# Nanobody design against a Nitrospira colicin D immunity protein domain-containing protein

Target, the colicin D immunity protein domain-containing protein from Nitrospira sp.: MNYRTQLMKRIEALLSGQCSVEEFRENYYYYFLEEVPDDALDDDELYFFGDIQEMLDQTADDLDEEHRKHGWMSNEEYIAWVRKDLEAFLMGKYDPSGKEK

Starting nanobody (both chains numbered sequentially): DVQLVESGGGLVQAGGSLGLSCAASGTDSFLYIMGWYRQAPGKQREMVATSVLPWTTKYADSAKGRFTISRDNAKNTVYLQMNSLKPEDTAVYYCNYIDAFLNSDEGNYWGQGTQVTVSS

All structures and binding outcomes here are computed predictions, and none comes from an experiment.

## 1. Asp99→Phe

Asp99, in the binder's CDR3, only grazes target Tyr94. With Asp99→Phe, binding is expected to decrease relative to the reference, the best design so far and at this point the starting nanobody. No reliable pose emerges, so contacts cannot explain the loss. The mutation is dropped.

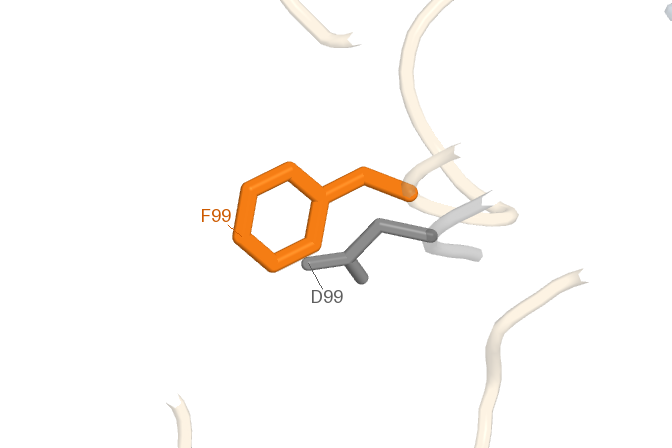
Asp99→Phe, with no target residue near enough to draw; close-ups show the old side chain in gray, the new in orange and target residues in blue. Each close-up shows one of several predicted models, with close polar atoms joined by dashes; the text counts only contacts that most of the models share.

## 2. Thr56→Arg

Thr56 in CDR2 hydrogen-bonds to and rests against Glu87, on a target helix. The prediction for Thr56→Arg is a neutral change. Arginine forms a salt bridge with Glu87, and binder Trp55 gains contact with target Leu86. Trading one polar partner for another may bring little net benefit. Thr56 stays.

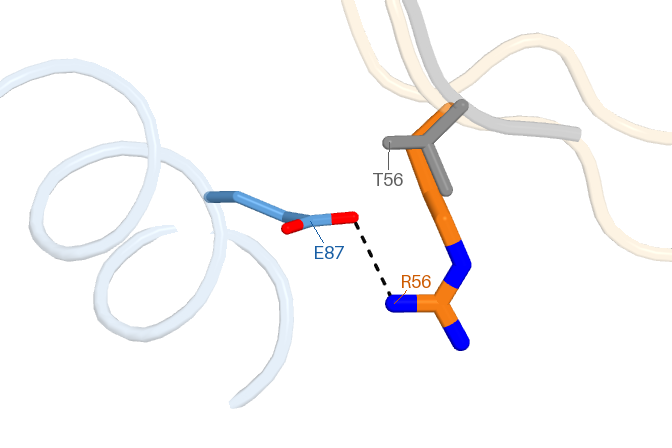
Thr56→Arg beside target Glu87.

## 3. Val52→Gly/Ala100→Lys

Val52 in CDR2 lies against target Glu87 and Met91. Ala100 in CDR3 touches target Leu90, and its backbone hydrogen-bonds to target Arg4. This candidate is predicted to underperform the reference by a wide margin, and has no dependable pose. Glycine removes a nonpolar side chain and lysine brings positive charge near Arg4, so either could be responsible. Neither is kept.

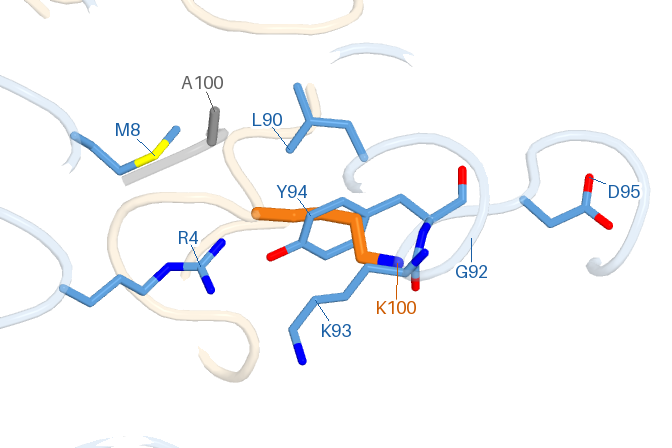
Ala100→Lys laid onto the earlier design's pose, with target residues including Arg4, Met8, Leu90 and Tyr94.

## 4. Ser29→Thr/Phe101→Trp

Ser29 in CDR1 hydrogen-bonds to target Glu12. Phe101 in CDR3 covers Thr5, Met8, Lys9 and Glu12 on the target's N-terminal helix, with a backbone hydrogen bond to Thr5. The Ser29→Thr/Phe101→Trp candidate is modelled to bind less tightly than the reference. Its placement is uncertain. Both side chains grow and might crowd the helix, but their effects cannot be separated. The pair is discarded.

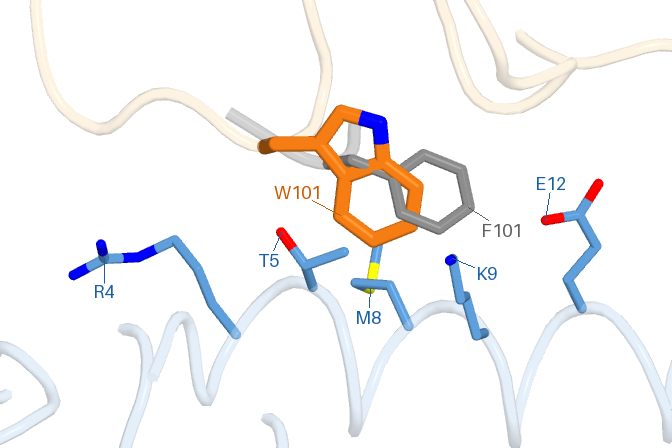
Phe101→Trp with target Arg4, Thr5, Met8, Lys9 and Glu12.

## 5. Phe101→Leu

Here the CDR3 ring spanning target Thr5, Met8, Lys9 and Glu12 is replaced on its own. Our model suggests that Phe101→Leu enhances recognition of the target. Leucine keeps the backbone bond to Thr5 and sits against Met8 and Lys9. Binder Leu31 now reaches target Met8, and binder Ile33 reaches target Tyr94. A smaller side chain that remains hydrophobic may let the neighboring loops settle closer. This candidate becomes the reference.

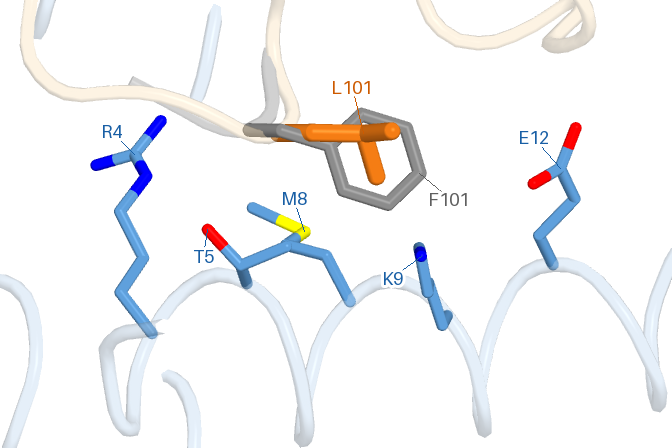
Phe101→Leu with target Arg4, Thr5, Met8, Lys9 and Glu12.

## 6. Asn103→Ser/Ser104→Pro

In CDR3, Asn103 brushes target Arg4, Glu45 and Tyr94, while Ser104 leans on Tyr94. Introducing Asn103→Ser/Ser104→Pro leaves predicted affinity about unchanged. Ser103 makes only marginal contact, Pro104 meets target Lys93 and Tyr94, and the backbone of binder Leu101 bonds to target Arg4. However, binder Leu31 loses target Met8 and binder Leu53 loses target Glu87, so gains and losses may cancel. The reference stands.

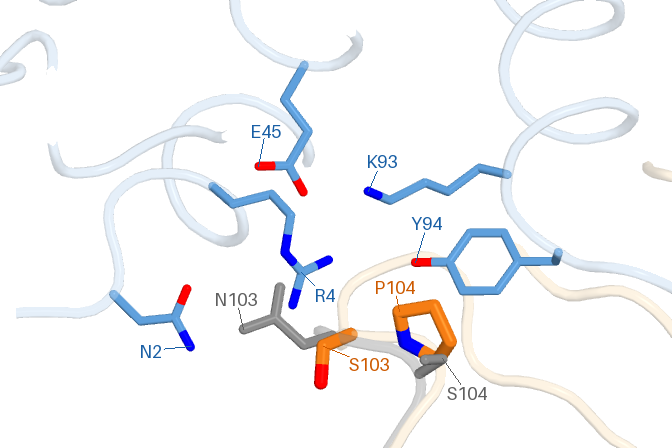
Asn103→Ser/Ser104→Pro with target Asn2, Arg4, Glu45, Lys93 and Tyr94.

## 7. Asn103→Asp

Binder Asn103 is uncharged and lies at the fringe of target Arg4, Glu45 and Tyr94. Once Asn103→Asp is in place, binding is expected to fall below that of the reference. The new carboxylate sits close to that of Glu45. Their repulsion probably outweighs a salt bridge gained between binder Lys58 and target Asp95. Asn103 is retained.

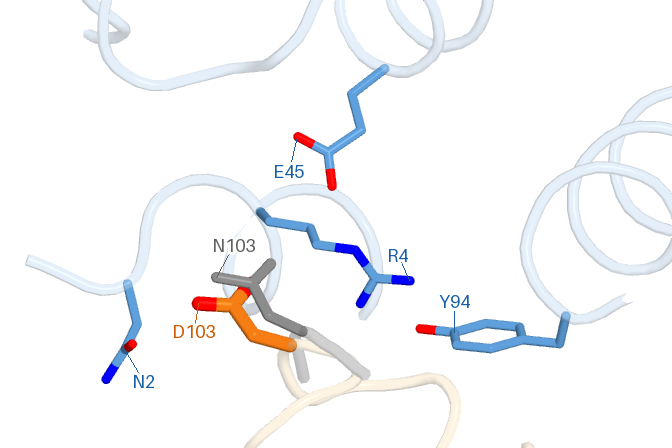
Asn103→Asp with target Asn2, Arg4, Glu45 and Tyr94.

## 8. Val52→Gln

In the reference, CDR2's Val52 rests on target Met91. The forecast for Val52→Gln is a setback. Glutamine contacts target Glu87 instead, and CDR1 shifts its grip. Binder Ser29 loses its bond to target Glu12, Leu31 trades target Met8 for Leu86, and Ile33 trades target Tyr94 for Leu90 and Met91. A longer, polar side chain seems a poor match for the methionine. Val52 stays.

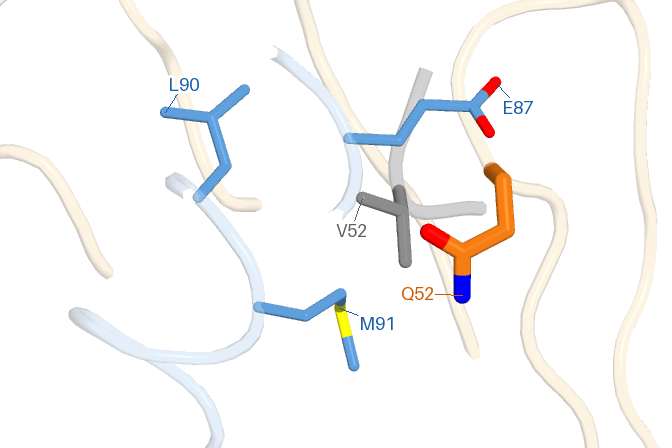
Val52→Gln with target Glu87, Leu90 and Met91.

## 9. Ile33→Tyr

Ile33 in CDR1 touches Tyr94, in the target's C-terminal loop. The binder carrying Ile33→Tyr is predicted to far outperform the reference. Tyrosine lies against target Leu90 and Tyr94 and hydrogen-bonds to the Leu90 backbone. Binder Tyr37 and Thr50 gain hydrogen bonds to Tyr94, and Tyr37 reaches target Gly98, while binder Leu102 and Ser104 let go of Tyr94.

The ring probably fills space where the target's helix meets its loop, with the hydroxyl anchoring it to the main chain. This candidate is the new reference.

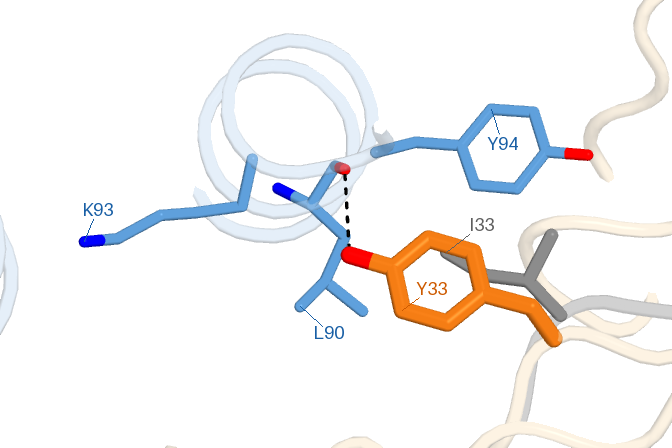
Ile33→Tyr with target Leu90, Lys93 and Tyr94.

## 10. Lys58→Leu/Asp99→Ser

Lys58 in CDR2 lies across target Met91 and Tyr94, while Asp99 in CDR3 has no lasting target contact. The Lys58→Leu/Asp99→Ser candidate is computed to bind more tightly than the reference. Leu58 keeps both partners and Ser99 stays clear of the target. Binder Tyr33 gains packing and a hydrogen bond with target Glu100, and binder Tyr37 meets target Ser97.

Leucine may suit the nonpolar patch better, and removing the aspartate may ease the approach of the acidic Glu100. Neither mutation can be credited alone, and both enter the reference.

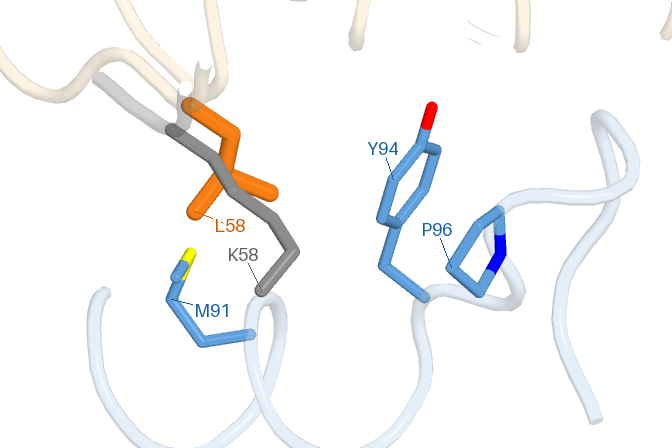
Lys58→Leu with target Met91, Tyr94 and Pro96.

## 11. Leu101→Gly/Leu102→Phe

CDR3's Leu101 bonds through its backbone to target Thr5 and nestles against Thr5, Met8 and Lys9. Leu102 only skims target Asn2, Arg4, Thr5 and Glu100. Our model suggests that Leu101→Gly/Leu102→Phe severely hinders recognition, and it finds no convincing pose. Losing the side chain at 101 is a plausible cause, though the added ring at 102 could contribute. Both leucines remain.

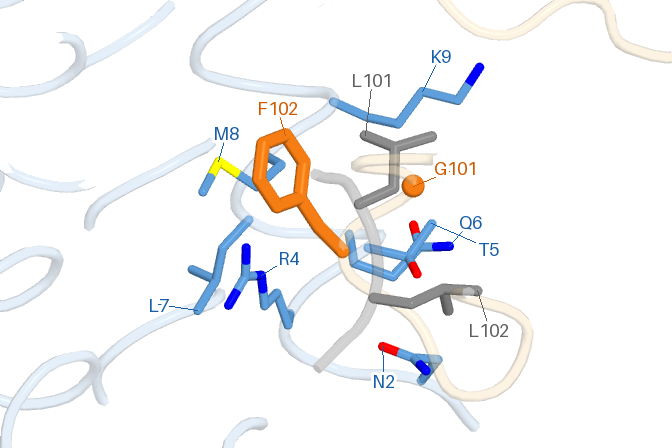
Leu101→Gly/Leu102→Phe laid onto the earlier design's pose, with target residues including Arg4, Thr5, Met8 and Lys9.

## 12. Ser29→His/Asn103→Lys

CDR1's Ser29 hydrogen-bonds to target Glu12. In this reference, CDR3's Asn103 contacts target Arg4 and hydrogen-bonds to target Asp42 and Glu45. Introducing Ser29→His/Asn103→Lys lowers predicted affinity. Lys103 forms salt bridges with both acids, but His29 hardly reaches Glu12.

Binder Phe30 gains contact with target Ser16, and the backbone of binder Leu31 bonds to Glu12. Meanwhile binder Asp28 loses its salt bridge to target Lys9, and binder Tyr33 loses target Glu100. The losses appear to outweigh the gains, though blame cannot be assigned to either mutation. Neither is carried forward.

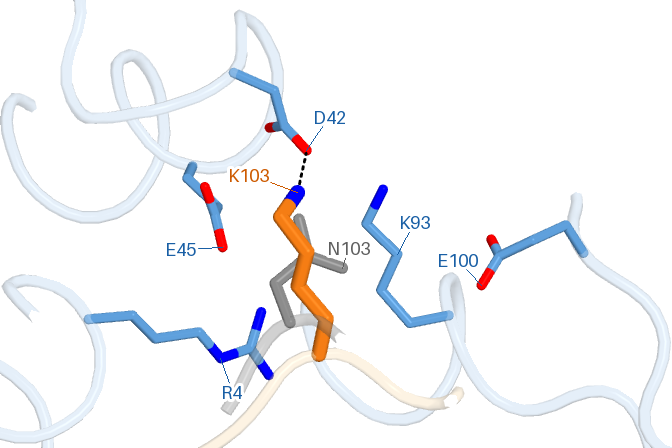
Asn103→Lys with target Arg4, Asp42, Glu45, Lys93 and Glu100.

## 13. Leu31→Lys

Leu31 in CDR1 sits against target Met8 and Glu12. With Leu31→Lys, binding is expected to drop sharply from the reference, and no trustworthy pose results. Although Glu12 offers an opposite charge, lysine probably fits poorly against the nonpolar Met8. The mutation is set aside.

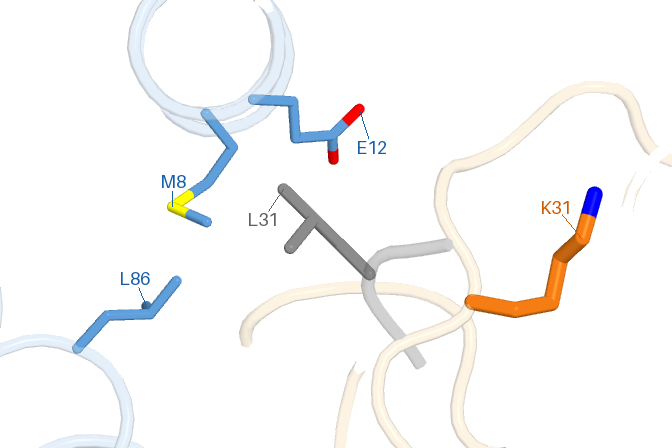
Leu31→Lys with target Met8, Glu12 and Leu86.

## 14. Leu31→Phe/Leu101→Asp

These CDR1 and CDR3 leucines share target Met8. Leu31 also touches target Glu12, and Leu101 target Thr5 and Lys9. The prediction for Leu31→Phe/Leu101→Asp is a large setback, with the complex left unresolved. The ring may be too bulky, the carboxylate may be costly beside methionine, or both. The reference is unchanged.

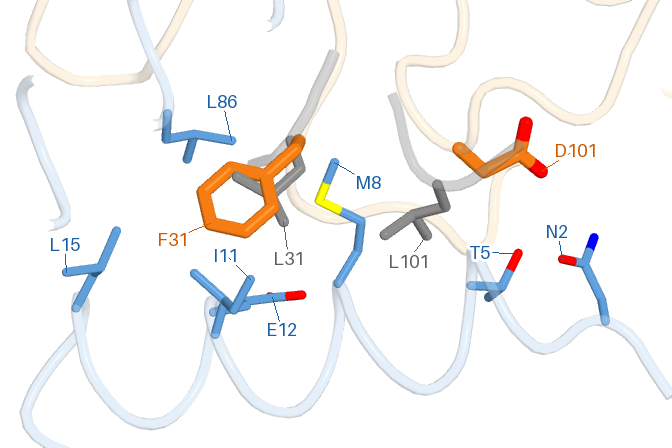
Leu31→Phe/Leu101→Asp with target residues including Thr5, Met8, Glu12 and Leu86.

## 15. Leu31→Ile

Binder Leu31, against target Met8 and Glu12, is exchanged for its isomer. The Leu31→Ile candidate is predicted to fall far short of the reference and cannot be placed with confidence. Isoleucine is similarly hydrophobic but branches nearer the backbone, which suggests that shape matters here, for packing or for the CDR1 conformation. Leu31 stays.

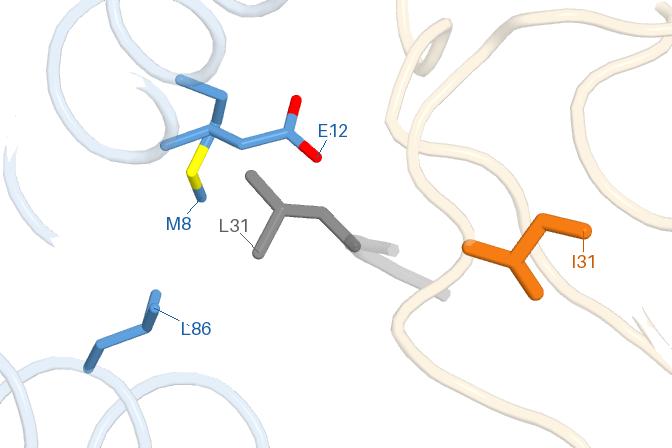
Leu31→Ile laid onto the earlier design's pose, with target Met8, Glu12 and Leu86.

## 16. Leu53→Arg

Leu53 in CDR2 lies along target Leu86, Glu87 and Leu90. The Leu53→Arg candidate is modelled to bind far less tightly than the reference, with no settled pose. A long, charged side chain probably cannot replace the hydrophobic fit against the target's leucines, even with Glu87 nearby. Leu53 is kept.

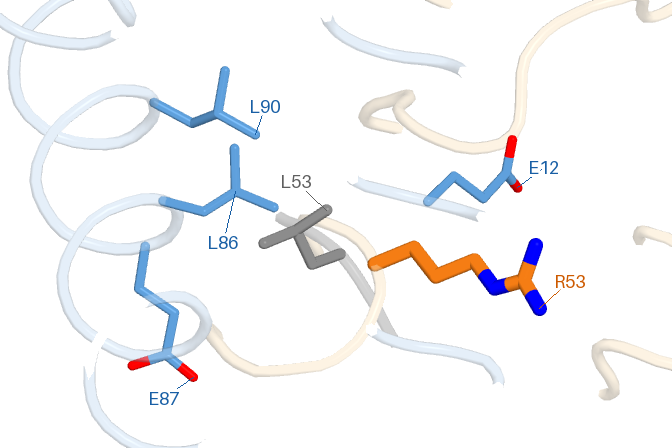
Leu53→Arg laid onto the earlier design's pose, with target Glu12, Leu86, Glu87 and Leu90.

## 17. Ala100→Glu

CDR3's Ala100 touches target Leu90 and bonds through its backbone to target Arg4. Our model suggests that Ala100→Glu strongly hinders recognition. The glutamate keeps both contacts and adds a salt bridge to Arg4. Binder Arg45 pairs with the target's own Glu100, and binder Trp55 reaches target Leu15. However, binder Asp28 loses target Lys9, and binder Tyr33 loses target Glu100.

The contacts do not fully explain so large a drop. Since the candidate with lysine here also fares badly, the site may favor a small, uncharged residue. Ala100 stays.

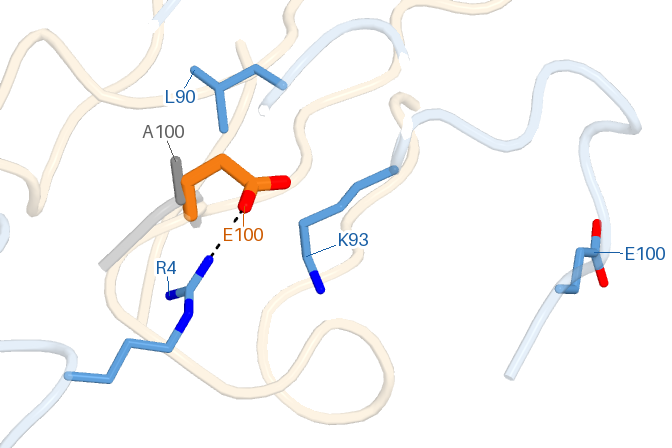
Ala100→Glu with target Arg4, Leu90, Lys93 and Glu100.

## The best design

The best design is candidate 10, carrying Ile33→Tyr/Lys58→Leu/Asp99→Ser/Phe101→Leu. It is predicted to bind far better than the starting nanobody, with a confidently modelled interface.

Its sequence: DVQLVESGGGLVQAGGSLGLSCAASGTDSFLYYMGWYRQAPGKQREMVATSVLPWTTLYADSAKGRFTISRDNAKNTVYLQMNSLKPEDTAVYYCNYISALLNSDEGNYWGQGTQVTVSS

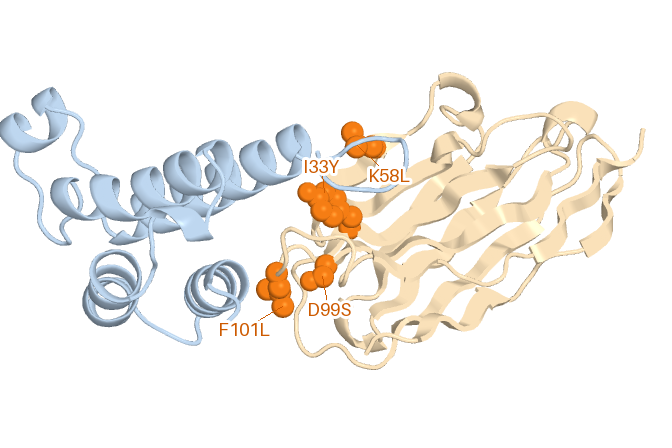
The whole final complex, with the target in pale blue, the binder in pale orange and side chains that differ from the start as orange spheres.

## What the predictions favor for this target

On the target's N-terminal helix, the predictions favor leucines at binder positions 31 and 101 around Met8. Polar contacts surround them: binder Asp28 pairs with Lys9, Ser29 bonds to Glu12, and the CDR3 backbone bonds to Arg4 and Thr5.

Along target Leu86 to Met91, they favor nonpolar side chains at binder Val52, Leu53, Leu58 and Ala100, with a polar partner for Glu87 at position 56. Tyrosine at binder position 33 brings the largest predicted gain, bridging target Leu90 and Tyr94. Binder Tyr37 and Thr50 help hold the target loop that begins at Tyr94.

The predictions argue against charge at binder positions 31, 53 and 100, even isoleucine at 31, glutamine at 52, phenylalanine at 99, and an acid at 103 beside target Glu45. No candidate whose mutation adds a salt bridge improves on its reference, so a close fit appears to matter more here than extra charge pairing.